Target, a DUF1801 domain-containing protein from Terriglobia: MPAARKAPSKANADFKPVFAALQQILKPYEGRLKAVHDNPDYYYLETHEPTYKNRRMFFAAVRTGRNYVSYHLMPVYGIPELQKSISPALKKRMQGKACFNFTQVDEACFKELAALTKEGFAKFKNIKFI

Starting binder, a nanobody numbered sequentially along its chain: QVQLQESGGGLVQAGGSLTLSCAVSGLTFRDVDMGWFRQAPGKEREFVAAIDRETLETYYTDSVKGRFTISRDNAKNTVFLQMNSLKPEDTAVYYCAAMEIFPPGDTGSLGFKIYWGQGTQVTVSS

Predicted structure:
């Protein structure tokens, strides 16, 4: 097996374990948040209506793309104090301001994401989005 | 670039009144919702009041309804919090907040960005 072909194509070949592990971070919030997409390659949570000013607010999503699985965490973009605590390792996975991209399960980064998600949910409650 | 500058905090006896002001620069004031949050020692920052950017509709946490009034002056890029009938439990650092609201994608739910002021101390003595 050629080494160069193995690195990108193996990650593309089976993202299902990556998606499942990231989705597990969000599953505990189902019920307190509304899953408006819930399929094998897209899981999306928002607030129940009505919330802030009678509007639903985006919370987080996991999406399988062509080259990686993305974990999108809106509290990280919207609440500046959450960005200051992100480790250098997790920052290397960031694209934009609130999207984290993975090609394989990374237990240390996923543990950090779980902590950020918990903090993000608490902040949503404090600002009355939930 | 974005700056929110609070003023008007201080020490006041229970039952008294204060008016907080917040001057805003570095963003288009009429395009953001404005609000006030507070943080007591050892507690999380909590919502107090908000005022809509266009309709001027106001929202309050239950513990301040009937006592606090939020208002905004779009000509002066300033938001105010009139605080009446103050109680010792109102003691906190009060933060001005601006919120940009935008659609995040394909569901109709909204994304957001909060900008914070530096805070002004309000102390209510009994």
């Amino acid at each position: 097996m050629p080494a160069a072909r193995k690195a990108p194509s193996k990650a593309n070949a089976d993202f299902k374990p990556v998606f499942a592990a990231l989705q597990q971070i969000l599953k505990p919030y189902e019920g307190r948040l509304k899953a408006v997409h819930d399929n094998p390659d897209y899981y999306y949570l928002e607030t129940h209506e009505p919330t802030y000013k009678n509007r639903r607010m985006f919370f987080a999503a996991v999406r399988t793309g062509r080259n990686y699985v993305s974990y999108h965490l809106m509290p990280v973009y919207g609440i500046p104090e959450l960005q200051k605590s992100i480790s250098p390792a997790l920052k290397k996975r960031m694209q934009g301001k609130a999207c984290f991209n993975f090609t394989q399960v990374d237990e240390a980064c996923f543990k950090e994401l779980a902590a950020l998600t918990k903090e993000g949910f608490a902040k949503f409650k404090n600002i009355k989005f939930i | 670039q974005v700056q929110l500058q609070e003023s008007g905090g201080g020490l006041v006896q229970a039952g008294g009144s204060l008016t907080l002001s917040c001057a805003v620069s570095g963003l288009t004031f009429r395009d953001v919702d404005m609000g006030w949050f507070r943080q007591a020692p050892g507690k999380e920052r909590e919502f107090v009041a908000a005022i809509d950017r266009e309709t001027l509709e106001t929202y309050y946490t239950d513990s301040v309804k009937g006592r606090f009034t939020i208002s905004r002056d779009n000509a002066k890029n300033t938001v105010f919090l009139q605080m009446n009938s103050l109680k010792p439990e109102d003691t906190a650092v009060y933060y001005c907040a601006a919120m940009e609201i935008f659609p995040p994608g394909d569901t109709g739910s909204l994304g957001f960005k909060i900008y914070w002021g530096q805070g002004t101390q309000v102390t209510v003595s009994s």

The site combined helical residues of the target (Met74, Tyr77, Gly78, Ile127), strand residues (Tyr42, Tyr44, Glu46) and loop residues (Tyr52, Lys53, Arg55 to Phe58, Phe129). The nanobody met it mainly through CDR3, helped by CDR1, CDR2 and the framework. Every structure and binding outcome here was computed, not measured. Each variant was built on the best design so far, called the template.

F102W enlarged a CDR3 ring that rested against the target's Tyr77. Predicted binding was essentially unchanged. Tryptophan met the same tyrosine and found no new partner.

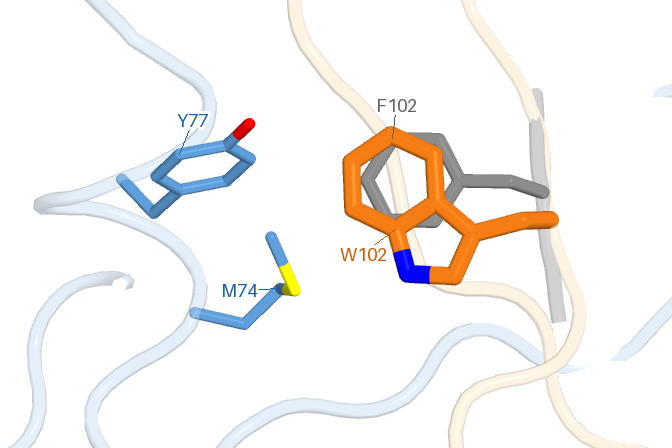
F102W near target Met74 and Tyr77, with the old side chain gray, the new one orange and target residues blue. Here and below, any dashes link polar atoms that lie close in one sampled model; some don't hold up in repeat predictions, and the text doesn't count them.

I114L changed a CDR3 residue whose backbone hydrogen-bonded to that of target Gly78. The swap was expected to enhance affinity, and the variant became the template. Leucine kept the bond and added no contact, so the contacts did not explain the gain.

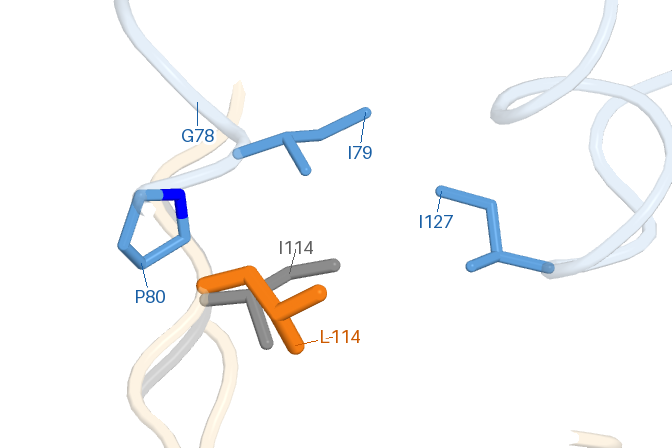
I114L with target Gly78, Ile79, Pro80 and Ile127.

D106Y, G111F and L114P came together in CDR3. Asp106 had hydrogen-bonded to target Tyr42, Gly111 had grazed target Met57 and Met74, and Leu114 had held the backbone bond to Gly78. This was a far poorer predicted binder, with no reliable pose. Proline lacks a backbone NH and phenylalanine needs much more room than glycine, but no single swap could be blamed.

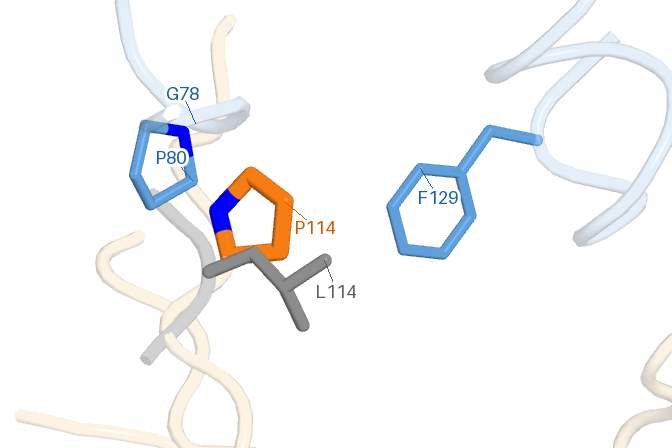
L114P with target Gly78, Pro80 and Phe129.

S109R replaced a CDR3 serine that hydrogen-bonded to target Tyr44 and Glu46 and nestled against Arg56, Met57 and Phe58. It was expected to reduce affinity sharply. Arginine formed a salt bridge with Glu46 but gave up the serine's other contacts, probably because it was too long for the space.

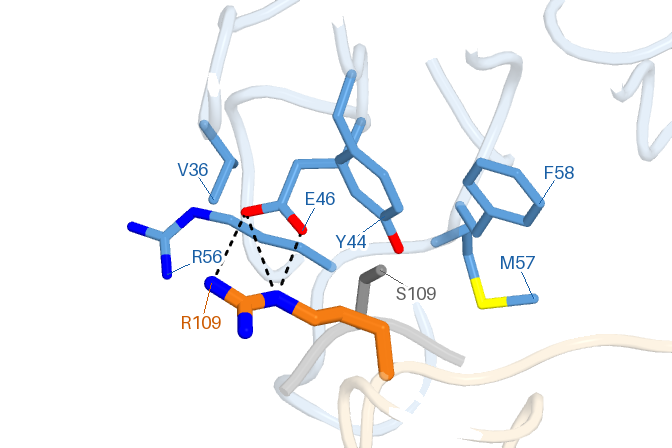
S109R among target Val36, Tyr44, Glu46, Arg56, Met57 and Phe58.

Y59H altered a CDR2 residue with no steady target contact in the template. The two designs were about level by the score. Histidine made no lasting contact either.

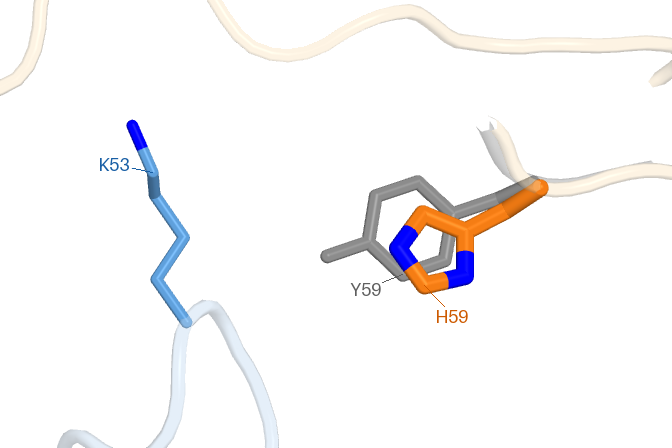
Y59H near target Lys53.

S109V put a small hydrophobic group in place of the serine bonded to target Tyr44 and Glu46. The variant was far inferior by the score. Valine touched only target Phe58, and the binder's Thr107 also lost its bond to Tyr44. Together with the arginine result, this suggested that the position needed both compactness and a hydroxyl.

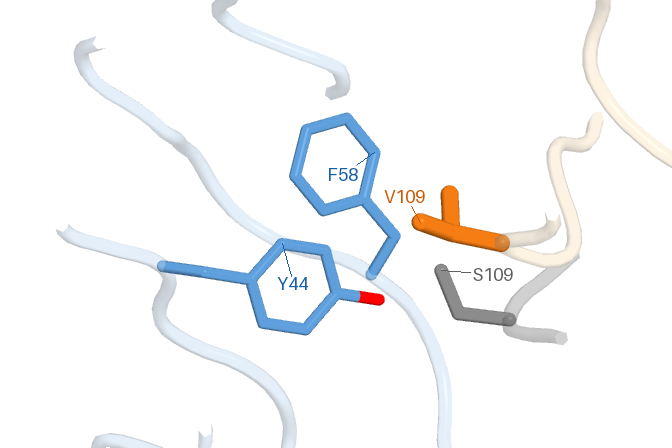
S109V with target Tyr44 and Phe58, the old binder superimposed on the new pose.

I101V, L110P and F112Q were combined in CDR3. Ile101 had touched target Tyr52, Leu110 had paired its backbone with target Arg56 and Phe58, and Phe112 had filled a hydrophobic pocket lined by target Met57, Met74, Ile79, Phe124, Ile127 and Phe129. The set was expected to hurt badly, and no dependable complex emerged. Proline could have broken the backbone pairing, and polar glutamine was a poor chemical match for the pocket, though neither was tested alone.

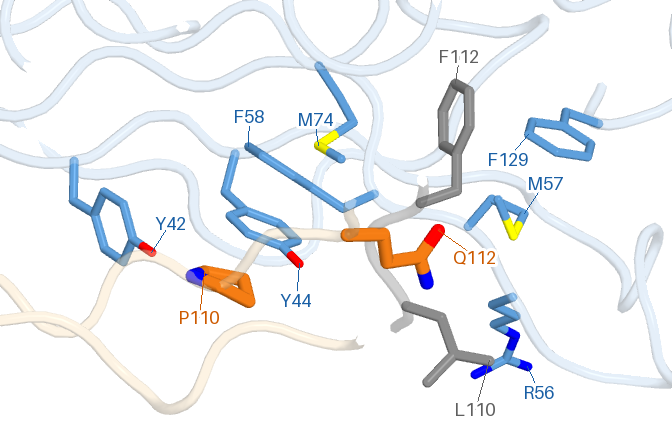
F112Q and L110P with target Tyr42, Tyr44, Arg56, Met57, Phe58, Met74 and Phe129.

D52S removed a CDR2 carboxylate that formed a salt bridge with target Lys53. The result was a better predicted binder and became the template. Serine only brushed the lysine, but the binder's Arg53 no longer lay near that like charge, and framework Arg45 gained a backbone hydrogen bond to target Asn126. The salt bridge may have been worth less than these adjustments.

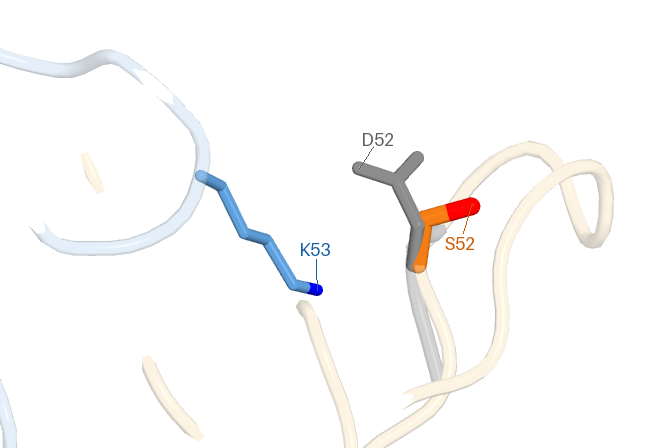
D52S beside target Lys53.

G108Q added a side chain where CDR3 just reached target Arg56. It was expected neither to help nor to hurt, and the template stayed. Glutamine hardly engaged Arg56. The binder's Asp106 gained a salt bridge with target Arg63 while Thr107 lost its bond to target Glu46, perhaps an even trade.

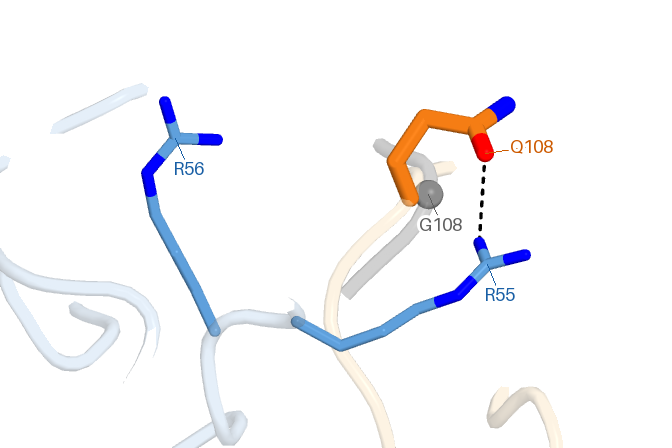
G108Q near target Arg55 and Arg56.

A50T, S109E and K113E followed. Ala50 in CDR2 had no steady partner, Ser109 bonded to target Tyr44 and Glu46, and Lys113 in CDR3 lay against target Tyr77 and hydrogen-bonded to its backbone. The combination was expected to reduce affinity greatly and yielded no trustworthy pose. A glutamate facing Glu46 was a plausible cause, although the other swaps may have contributed.

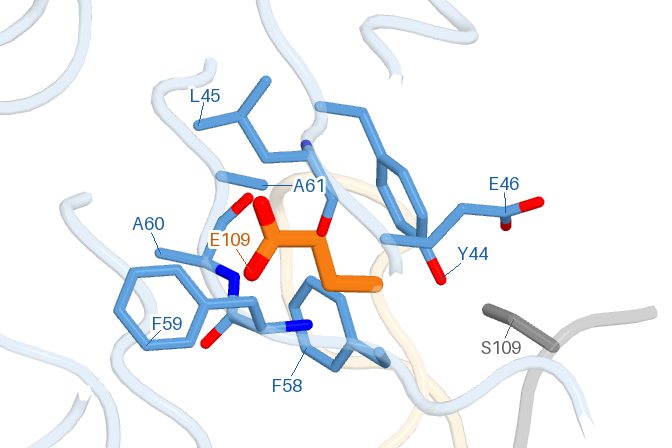
S109E with target Tyr44, Glu46 and Phe58, the variant superimposed on the earlier design's pose.

Another variant joined S52D, M99I and K113M. Ser52 had skimmed target Lys53, Met99 in CDR3 had contacted target Tyr52 and Phe129, and Lys113 had bonded to Tyr77. It proved far inferior by the score. Ile99 kept its partners, and Met113 touched target Tyr77 and Lys97 but lost the hydrogen bond. Asp52 restored the salt bridge along with the like-charge pairing of binder Arg53 and target Lys53. Undoing the earlier gain probably accounted for part of the loss.

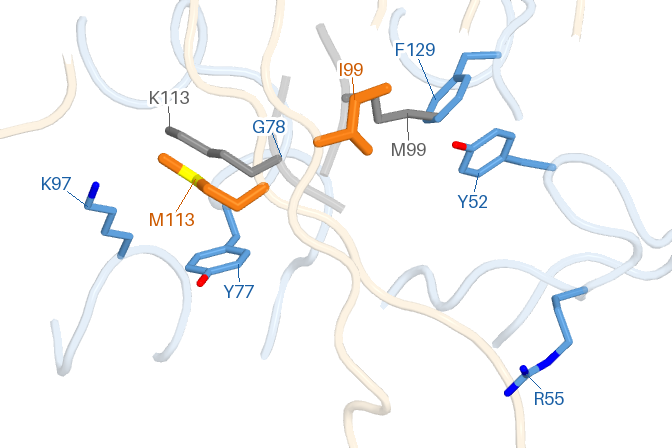
K113M and M99I with target Tyr52, Arg55, Tyr77, Gly78, Lys97 and Phe129.

F112Y added a hydroxyl to the ring in the target's hydrophobic pocket. That one addition made a much poorer predicted binder. Tyrosine hydrogen-bonded to the backbone of target Phe58 but lost touch with Ile79 and Ile127. The new bond apparently could not repay the cost of burying a polar group and disturbing the fit.

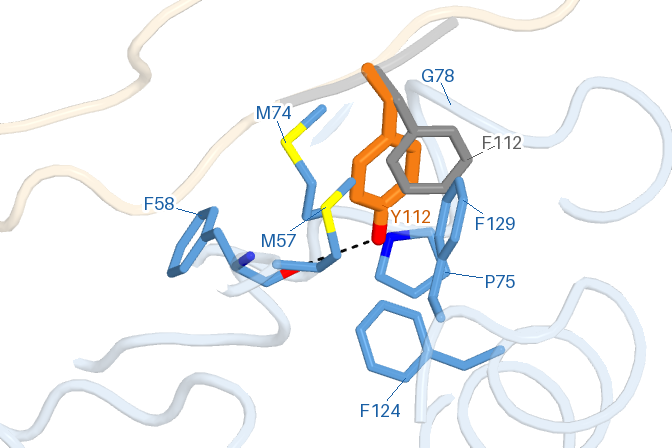
F112Y among target Met57, Phe58, Met74, Pro75, Gly78, Phe124 and Phe129.

K113Y exchanged the lysine at target Tyr77 for an aromatic residue. The swap was expected to hurt severely, and the model found no convincing pose. A flexible chain ending in an amine may have been needed to reach the Tyr77 backbone, a bond that methionine had also failed to make.

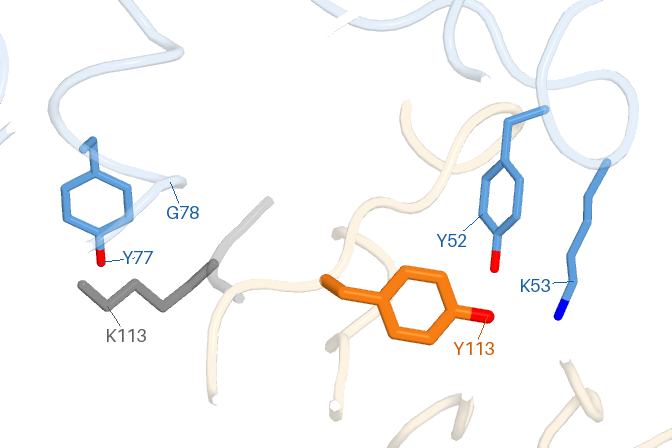
K113Y with target Tyr52, Lys53, Tyr77 and Gly78, the variant superimposed on the earlier design's pose.

D33P changed a CDR1 aspartate that hydrogen-bonded to target Tyr52 and formed salt bridges with Lys53 and Arg55. By the score, the variant fell far below the template. Proline merely leaned on Tyr52, suggesting that this basic loop favored an acidic partner here, although proline's rigidity may also have mattered.

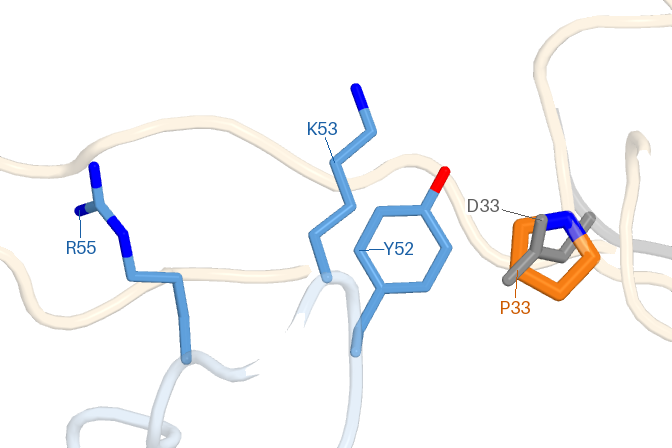
D33P with target Tyr52, Lys53 and Arg55.

D33N, G111H and K113L altered that same aspartate, the glycine beside target Met57 and Met74, and the lysine bonded to Tyr77. Together they were expected to reduce affinity steeply, and the complex could not be modelled with confidence. Lost charge, added bulk and a lost hydrogen bond were all possible causes.

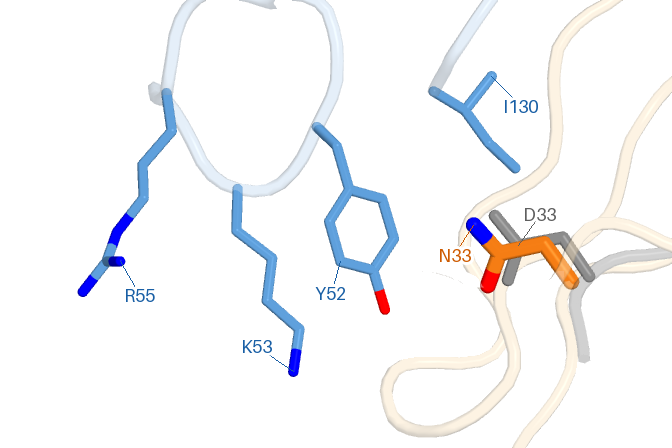
D33N with target Tyr52, Lys53, Arg55 and Ile130.

S52A, I101K and F112L were made at once. Ser52 had lightly touched target Lys53, Ile101 had grazed target Arg55 and Met57, and Phe112 had occupied the pocket. A far poorer predicted binder resulted, without a reliable pose. Leucine may have underfilled the pocket, or the new lysine may have repelled Arg55.

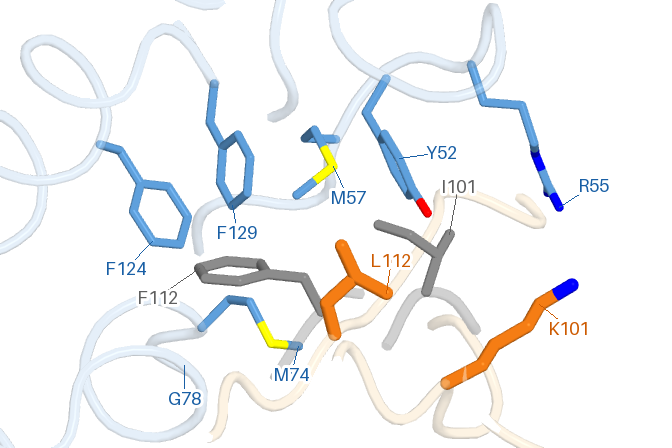
F112L and I101K with target Tyr52, Arg55, Met57, Met74, Gly78, Phe124 and Phe129.

L110A shortened a side chain that lay against target Arg55 and Met57. It was expected to hurt, though less drastically. Alanine preserved the backbone bonds to target Arg56 and Phe58 and still reached Met57, but the Arg55 contact vanished, and the binder's Pro104 left Phe58. Leucine's bulk probably helped seat the loop.

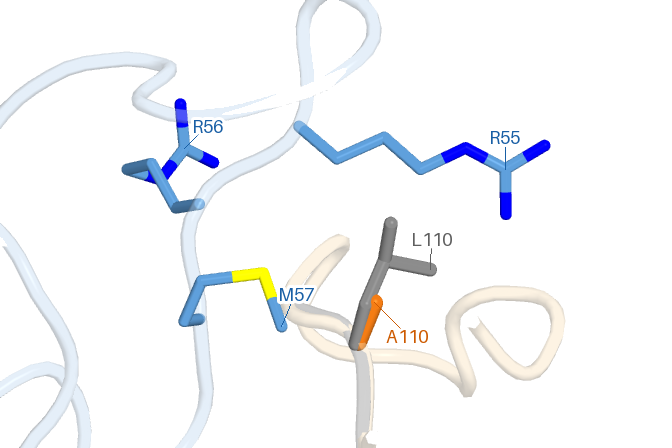
L110A with target Arg55, Arg56 and Met57.

S52I, R53N and P104F spanned CDR2 and CDR3. Ser52 had made slight contact with target Lys53, Arg53 had sat near the like-charged target Arg55, and Pro104 had rested on target Phe58. The set was expected to enhance affinity and became the template. Ile52 packed against Lys53, Asn53 made no steady contact, and Phe104 reached both Phe58 and Met74. The binder's Tyr59 and Asp106 also gained hydrogen bonds, to the target's Tyr52 backbone and His37 respectively. Added hydrophobic contact and relief of repulsion were likely reasons, but their shares could not be separated.

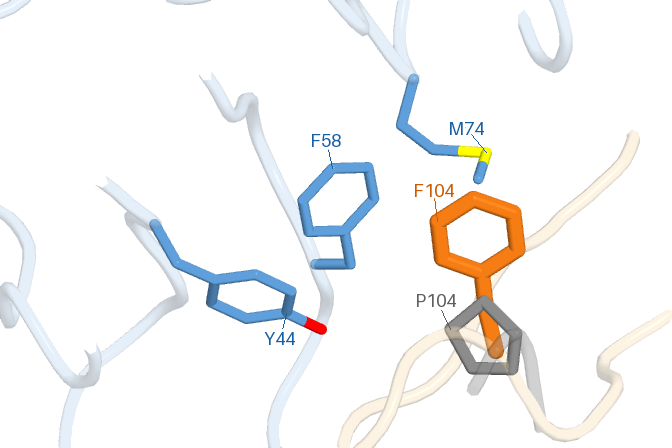
P104F with target Tyr44, Phe58 and Met74.

That variant was the best overall, a far better predicted binder than the start, with a confidently modelled interface. It carried I114L, R53N, P104F and isoleucine at position 52, reached by way of serine.

Final sequence: QVQLQESGGGLVQAGGSLTLSCAVSGLTFRDVDMGWFRQAPGKEREFVAAIINETLETYYTDSVKGRFTISRDNAKNTVFLQMNSLKPEDTAVYYCAAMEIFPFGDTGSLGFKLYWGQGTQVTVSS

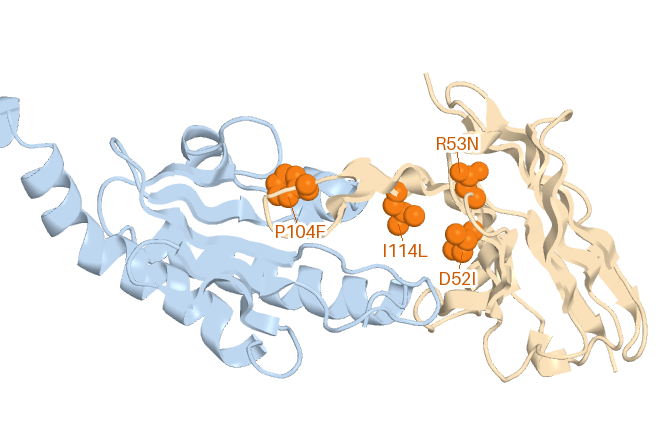
The final complex, with the target pale blue, the binder pale orange and side chains that differ from the start as orange spheres.

The predictions favored an interface carried by CDR3: phenylalanine at binder position 112 in the hydrophobic pocket, serine at 109 beside Thr107 to bond with target Tyr44 and Glu46, leucine at 110 along the Arg55 to Phe58 loop, lysine at 113 against Tyr77, and leucine at 114 by Gly78. Facing the target's basic loop, they favored aspartate at 33 but an uncharged residue at 52. Asparagine at 53 and phenylalanine at 104 were supported only as part of a set. They disfavored polar groups in the pocket, bulk or loss of the hydroxyl at 109, replacement of Lys113 and, less certainly, prolines where the binder's backbone paired with the target's.